The target was an EthD family reductase from Sphingomonas, and the sequence used may be just one domain of the protein. The binder was a nanobody (VHH), aimed at a site where loops run alongside helices and strands.

Target sequence: MYILTITFANSTGATFDFDYFRNDHLPKIGRAFGPYGLGYASVLRGEEGVDGKAPPYFATVILSFREESGARDALASGDGQALLDDMAAFTNTKPVLQFNTPVA

Starting nanobody: QVQLQESGGGLVQPGGSLRLSCAASGSLSGLIGMGWYRQDPGKGRELVALIRTDGDINYAGSVKGRFTISRDNAKNTVYLEMSSLKPEDTAVYYCNAKLSISRGRLTNFWGQGTQVTVSS

Folding the sequences together gives this model.
């Protein structure tokens, strides 16, 4: 199992359009990455920090792929690159993308 | 309470040009950006161009160099100058306005859409 995480920081001047993200962007992820062995997705909306202040992250996306090659090929594909370009439609920030393996 | 009035769509031959316009009215407090999205049959809506009130501009890769977005701040109107049009640009084009409702979070308003058809 190989996991791609995508986080969207809530920094000064940052904006995030959750309606487009949920209704228009997320379905594109399923269509683009499904052929590459995407098995499970978890999408989290940042509500607040545990200190009661604005959330440090607008959203966190966790994508579980069956194999490392699937995750890498999906992101490198034409459809995967189009998803990165589509991020300008809902945020003015650059998300942090990271490959991960489960510890447990 | 935001109303978006689109105009300028139509039928054009490949290589041709069109200018879309969108005037925003109503309660524009918190406006952070306006732009254009388009929708192909069988695909979701995609960004074409977005201009933010801070001057930041984003284009879809497929239109960069061919399309230009601009804003008339006095009229709260955005324009999309489309040149070197291709059959692949055929779509319904929607005007969009993004307003802040809390720090960093946005809501969207959409126009009714205008058809652009590129066909010989």

Numbering runs sequentially along each chain and follows no antibody scheme. All structures and binding outcomes here came from computer predictions, and none was measured.

In the starting model, the nanobody's framework Tyr37 and Leu47 lay against the target's Ala89, with Tyr37 also reaching Tyr20. In CDR3, Gly104 and Leu106 made backbone hydrogen bonds with the target's Phe16, while Lys98 and Asn108 both engaged its Asp17. Each candidate was built on the best design so far, called the parent sequence, and compared with it. Mutations always refer to the nanobody.

## Candidate 1: positions 103 and 106

When Arg103Asp + Leu106Ile was applied, predicted binding weakened. In the parent sequence, Arg103 only grazed the target's Asn10, but Leu106 lay across Thr15, Phe16 and Asp17. The mutant could not be placed reliably, so its contacts were unknown. Isoleucine branches right beside the backbone and may have disturbed the pairing with Phe16, though the charge reversal at 103 could also have been responsible.

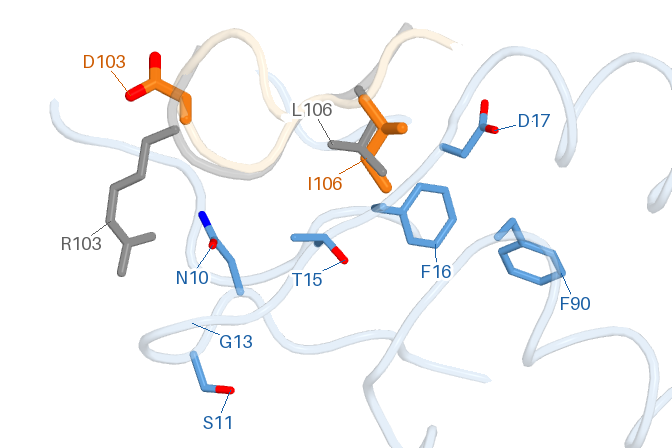
Leu106Ile and Arg103Asp near the target's Asn10, Thr15, Phe16 and Asp17, with old side chains gray, new ones orange and target residues blue. Here and below, any dashes link polar atoms that lie close in one sampled model; some don't hold up in repeat predictions, and the text doesn't count them.

## Candidate 2: positions 103 and 108

Arg103Ile + Asn108Ile lowered the computed affinity. The nanobody's Asn108 had donated a hydrogen bond to the target's Asp17, and Arg103 had sat at the edge of the site by Asn10. Both became branched hydrocarbons, and no dependable complex emerged. Such side chains may have suited these polar surroundings poorly, but their effects could not be separated. The starting design remained the parent sequence.

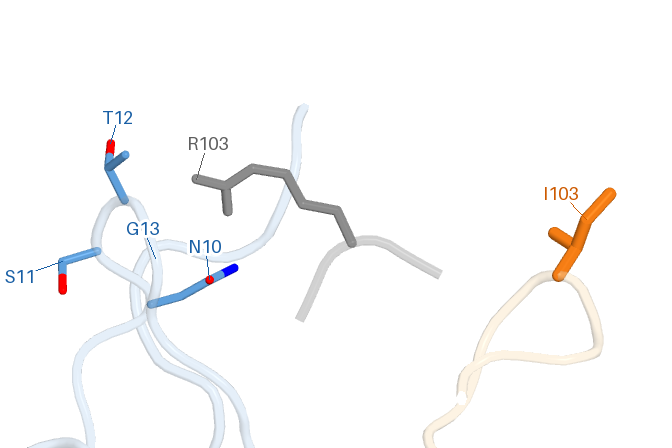
Arg103Ile, laid onto the earlier design's pose, beside the target's Asn10, Ser11, Thr12 and Gly13.

## Candidate 3: positions 99 and 105

For Leu99Phe + Arg105Phe, the predicted binding outlook was positive. The nanobody's Arg105 had been close to the target's Arg45, putting like charges together. Phe105 removed that pairing and nestled against the target's Phe16, Phe18 and Phe58, a natural setting for an aromatic ring. Position 99 had no consistent target contact with either side chain, so 105 was the likelier source of the gain, though it was not tested alone.

The nanobody's Arg103 also became more involved, hydrogen bonding through its backbone to the target's Asn10, bonding to the backbone of Glu47 and resting on Ala54. Lys98 lost a hydrogen bond to the backbone of the target's Ala89. Both mutations were carried forward.

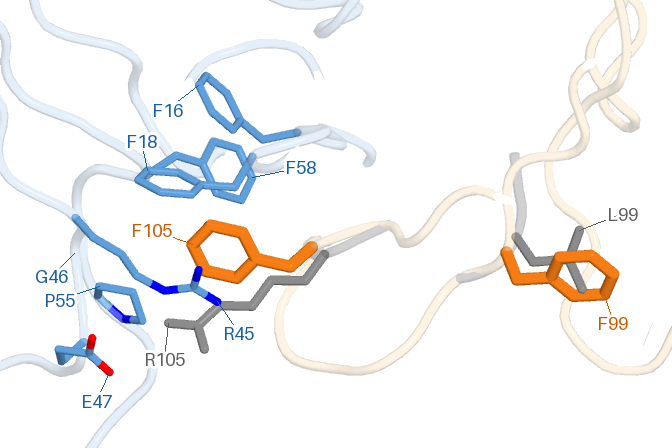
Arg105Phe and Leu99Phe, with the target's Phe16, Phe18, Arg45 and Phe58.

## Candidate 4: positions 107 and 108

Thr107Ser + Asn108Ala, modelled against the target, gave a large gain in affinity. The contacts did not explain it. The nanobody's Thr107 had just brushed the target's Asp19, and Ser107 made no lasting contact. Ala108 gave up the hydrogen bond to Asp17 and stayed only marginally in reach of it. Smaller side chains may have let CDR3 settle better, which would fit the earlier trouble with isoleucine at 108.

This became the parent sequence. In it, the nanobody's Arg103 formed a salt bridge with the target's Glu48, bonded to the backbone of Gly52 and lay along Ala54 and Pro55.

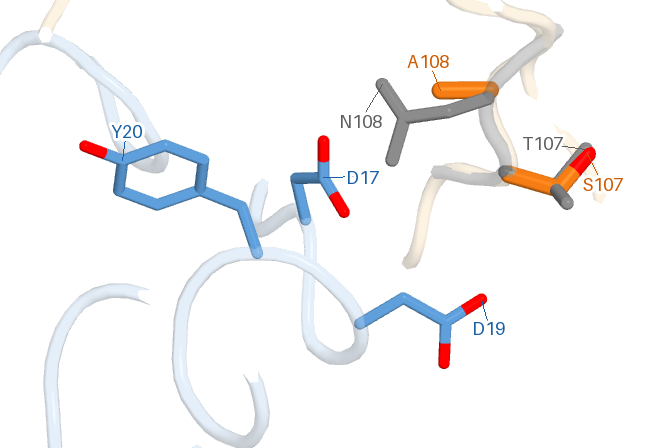
Asn108Ala and Thr107Ser beside the target's Asp17, Asp19 and Tyr20.

## Candidate 5: positions 103, 104 and 106

It seemed from the prediction that Arg103Lys + Gly104Ser + Leu106Ile left affinity far lower. No trustworthy binding mode was found. Lysine kept the charge at 103 but lacked arginine's flat, multiply hydrogen-bonding tip, while the other mutations altered both residues paired with the backbone of the target's Phe16. Each looked conservative, yet together they may have spoiled a closely fitted loop.

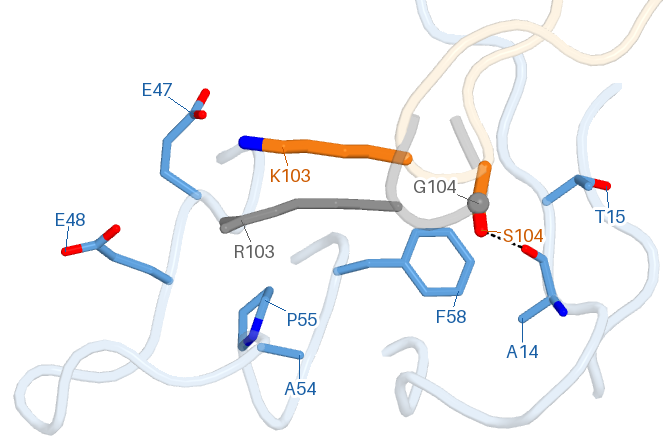
Arg103Lys and Gly104Ser near the target's Thr15, Glu47, Glu48, Ala54 and Pro55.

## Candidate 6: positions 98, 104 and 106

With Lys98Arg + Gly104Ser + Leu106Phe, the nanobody was expected to bind much less strongly. Lys98 had formed a salt bridge with the target's Asp17, and Gly104 and Leu106 had held its Phe16 backbone. All three side chains grew, and the model no longer settled on a position for the binder. Crowding along this target loop was a plausible cause.

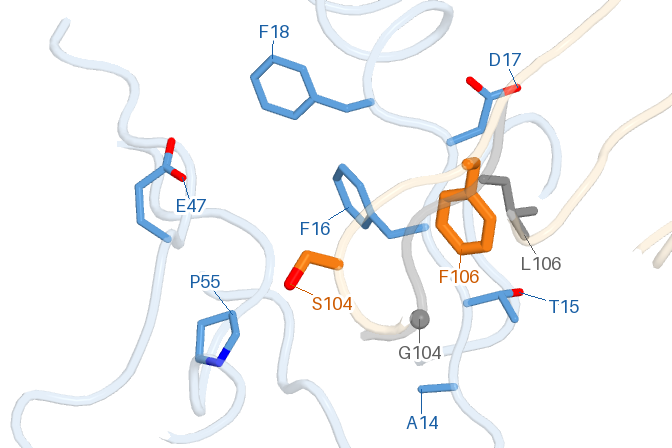
Leu106Phe and Gly104Ser, laid onto the earlier design's pose, by the target's Thr15, Phe16, Asp17 and Phe18.

## Candidate 7: positions 103, 105 and 106

Once Arg103Gly + Phe105Gly + Leu106Ile was introduced, predicted binding fell sharply. The glycines removed the arginine that had reached the target's Glu48 and Gly52 and the ring that had met its phenylalanines. They probably loosened the loop as well, and the docking became uncertain. Leu106Ile had now appeared in several losses, but always with other mutations.

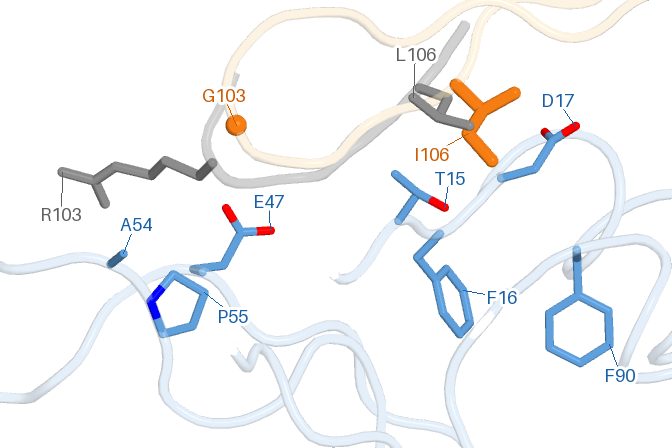
Leu106Ile and Arg103Gly, with the target's Thr15, Phe16, Asp17, Ala54 and Pro55.

## Candidate 8: positions 52 and 105

Arg52Tyr + Phe105Arg greatly weakened the modelled affinity. In the parent sequence, Arg52 of CDR2 hydrogen bonded to the target's Thr15. The mutant, which had no reliable placement, replaced that residue and presumably brought a positive charge back near the target's Arg45. The starting design had docked with Arg105, however, so the change at 52 may have contributed.

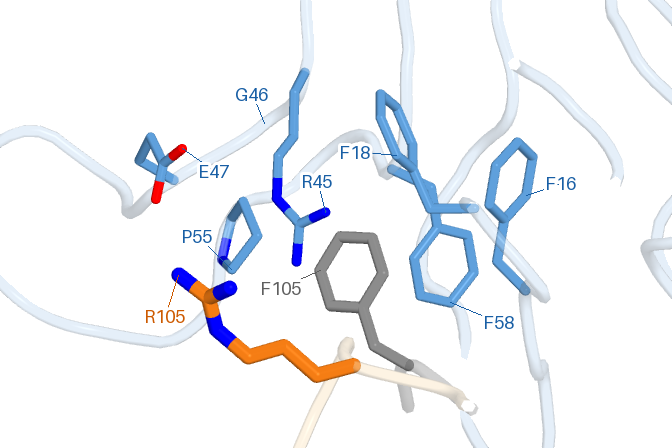
Phe105Arg, laid onto the earlier design's pose, among the target's Phe16, Phe18, Arg45 and Phe58.

## Candidate 9: positions 52 and 105

The computed outlook for Arg52Lys + Phe105Ser was strongly negative. Serine was too small and polar to replace a ring that had touched the target's Phe16, Phe18, Arg45 and Phe58, and lysine might not have reproduced the bond to Thr15. No convincing complex was available to check either idea. Still, the loss suggested that merely avoiding a positive charge at 105 was not enough.

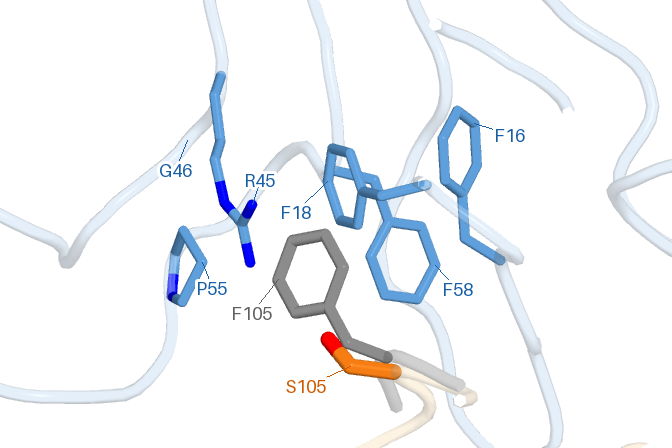
Phe105Ser facing the target's Phe16, Phe18, Arg45 and Phe58.

## Candidate 10: positions 105 and 106

Phe105Gln + Leu106Tyr showed a large loss in predicted affinity. Glutamine offered a polar amide to the target's aromatic patch, while tyrosine brought a bulky ring to where leucine had fitted against Thr15, Phe16 and Asp17. The binder's position was left unresolved. Apparently, a ring one residue along could not stand in for the one at 105.

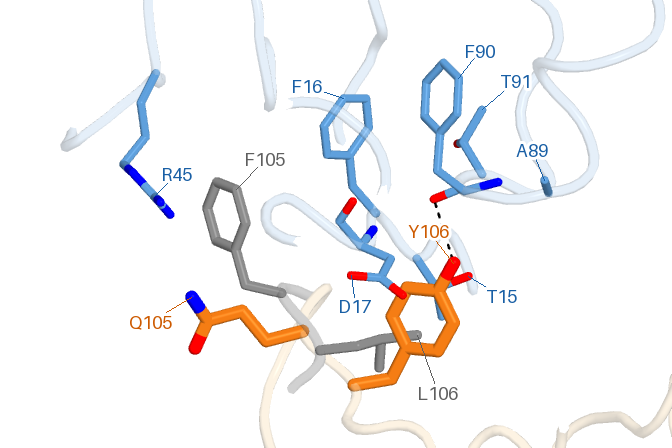
Leu106Tyr and Phe105Gln near the target's Thr15, Phe16, Asp17 and Arg45.

## Candidate 11: positions 98 and 105

Lys98Arg + Phe105Tyr appeared to leave the computed affinity much lower. This time the contacts could be read. The nanobody's Tyr105 kept the packing of phenylalanine and added hydrogen bonds to the backbone of the target's Gly46 and Phe58. Arg98, however, lost the salt bridge with Asp17 and bonded to the backbone of Ala89 instead, and Leu106 lost touch with Thr15.

The missing salt bridge was the more obvious suspect, since keeping the charge had not kept the partner. The parent sequence was still candidate 4.

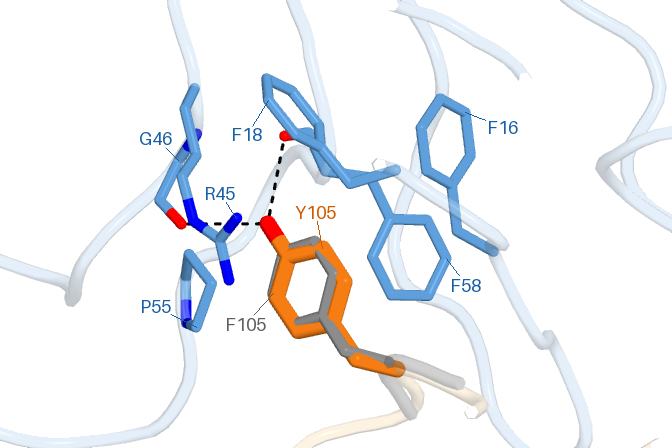
Phe105Tyr with the target's Phe16, Phe18, Arg45, Gly46 and Phe58.

## Candidate 12: positions 98 and 104

Given Lys98Arg + Gly104Lys, the binder was predicted to hold the target far less tightly. It could not be docked with any certainty. Arg98 may again have missed the target's Asp17. Glycine can also adopt backbone angles that other residues resist, so a long lysine at 104 could have strained the hydrogen bonding to the target's Phe16.

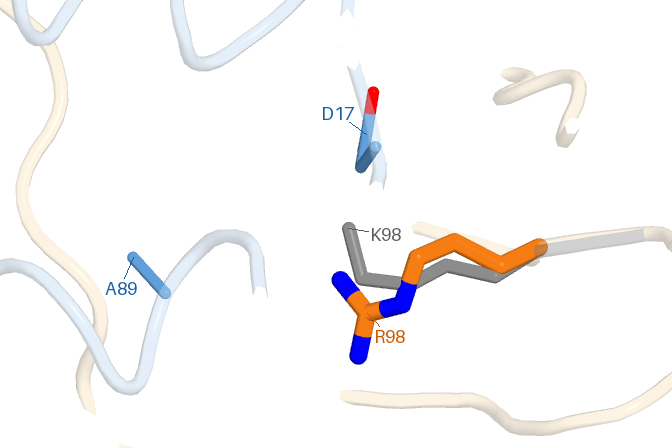
Lys98Arg, laid onto the earlier design's pose, near the target's Asp17 and Ala89.

## Candidate 13: positions 52, 99 and 105

When Arg52Trp + Phe99Leu + Phe105Tyr was applied, modelled binding dropped steeply. No firm arrangement was found. Tyr105 had fitted the aromatic patch in candidate 11, which shifted suspicion to the other mutations. Tryptophan put a large ring where arginine had bonded to the target's Thr15. Phe99 had no regular target contact, but it might have supported the shape of CDR3.

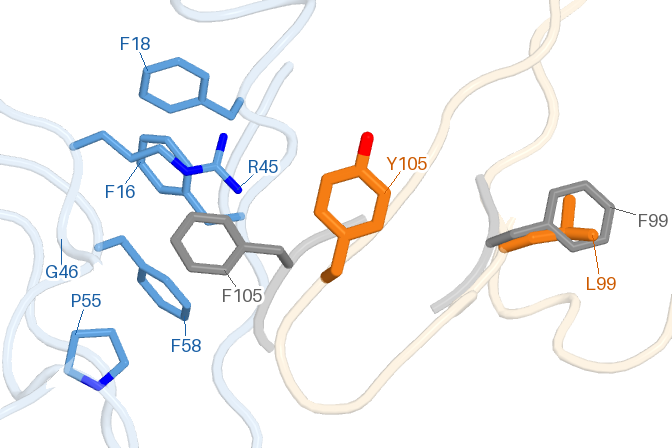
Phe105Tyr and Phe99Leu, laid onto the earlier design's pose, with the target's Phe16, Phe18, Arg45 and Phe58.

## Candidate 14: positions 104 and 105

Gly104Asp + Phe105Met severely reduced the expected affinity. Methionine was hydrophobic, but lacked the flat face that phenylalanine had presented to the target's rings. Aspartate added bulk and charge where glycine had paired with the target's Phe16. With the complex poorly defined, either could have been the cause.

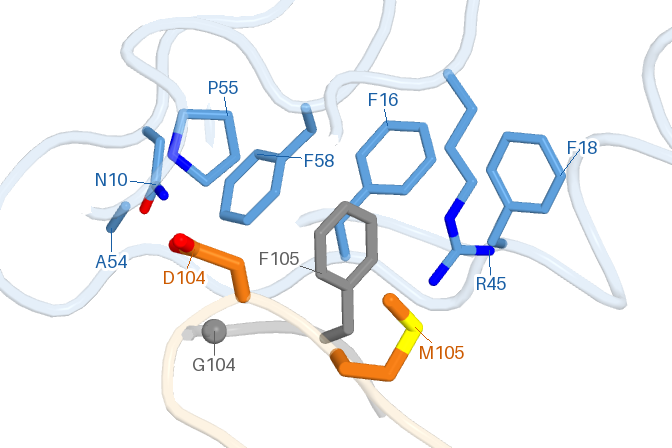
Phe105Met and Gly104Asp near the target's Asn10, Phe16, Phe18, Arg45 and Phe58.

## Candidate 15: positions 52, 104 and 105

For Arg52Asn + Gly104Asn + Phe105Val, the predicted outlook was much worse. Asparagine at 52 may have been too short to reach the target's Thr15, and valine too short to span Phe16, Phe18 and Phe58. Asparagine can often mimic glycine's backbone angles, but this combination again gave no credible placement.

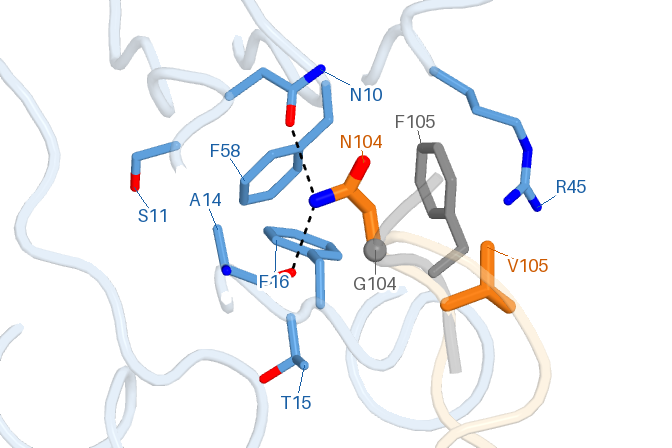
Gly104Asn and Phe105Val beside the target's Asn10, Thr15, Phe16 and Phe58.

## Candidate 16: positions 32, 102 and 105

Ile32Val + Ser102Gly + Phe105Tyr produced a gain in computed affinity. Neither position 32, in CDR1, nor 102 contacted the target consistently before or after. Tyr105 kept the packing against the target's Phe16, Phe18, Arg45 and Phe58 and again hydrogen bonded to the backbone of Gly46 and Phe58.

Here the nanobody's Lys98 retained its salt bridge with Asp17, which strengthened the case against Arg98 in candidate 11. The tyrosine hydroxyl was the most visible explanation for the gain, although indirect help from the other mutations could not be excluded. All three were kept.

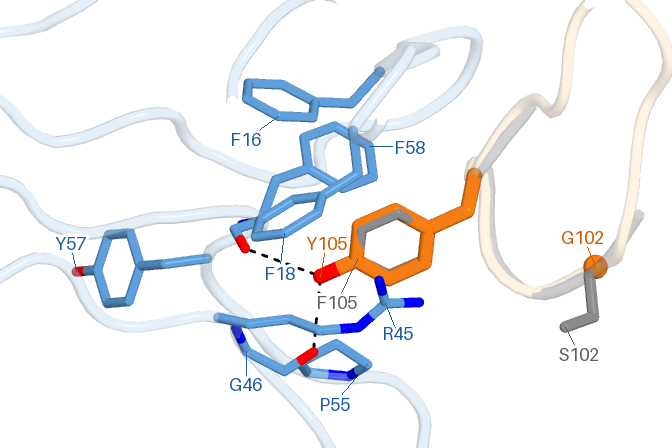
Phe105Tyr and Ser102Gly, with the target's Phe16, Phe18, Arg45, Gly46 and Phe58.

## What the predictions favored

Candidate 16 was the best design, with a confidently modelled interface and predicted binding far above the start. It carried Ile32Val + Leu99Phe + Ser102Gly + Arg105Tyr + Thr107Ser + Asn108Ala.

Final nanobody: QVQLQESGGGLVQPGGSLRLSCAASGSLSGLVGMGWYRQDPGKGRELVALIRTDGDINYAGSVKGRFTISRDNAKNTVYLEMSSLKPEDTAVYYCNAKFSIGRGYLSAFWGQGTQVTVSS

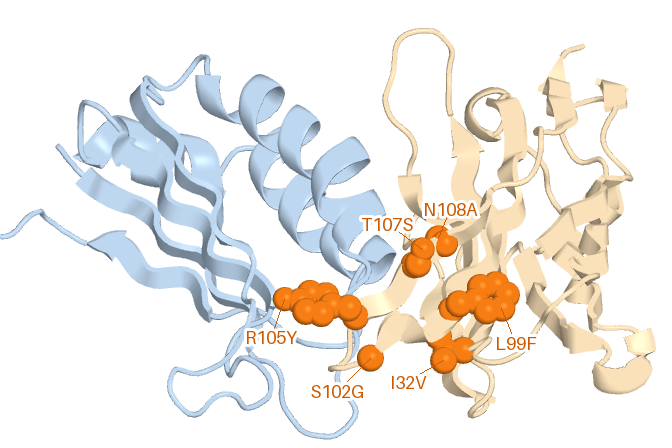
The whole final complex, with the target pale blue, the binder pale orange and side chains that differ from the start shown as orange spheres.

The predictions favored an aromatic ring at binder position 105, set against the target's Phe16, Phe18 and Phe58, with tyrosine also able to reach the target backbone. Around it, they favored Gly104 and Leu106 paired with Phe16, Lys98 facing Asp17, Arg103 reaching Glu47 and Gly52, and Arg52 bonding to Thr15. Small residues at 107 and 108 did well together. The framework, never mutated, supplied the rest: the nanobody's Tyr37, Leu47 and Trp110 covered the target's Tyr20, Ala88 and Ala89, and its own Arg45 formed a salt bridge with the target's Asp24.

The predictions argued against a positive or non-aromatic residue at 105, any side chain at 104, arginine at 98, and replacing Arg52, Arg103 or Leu106, even with close relatives. Because mutations always came in combination, each of those warnings remained an inference.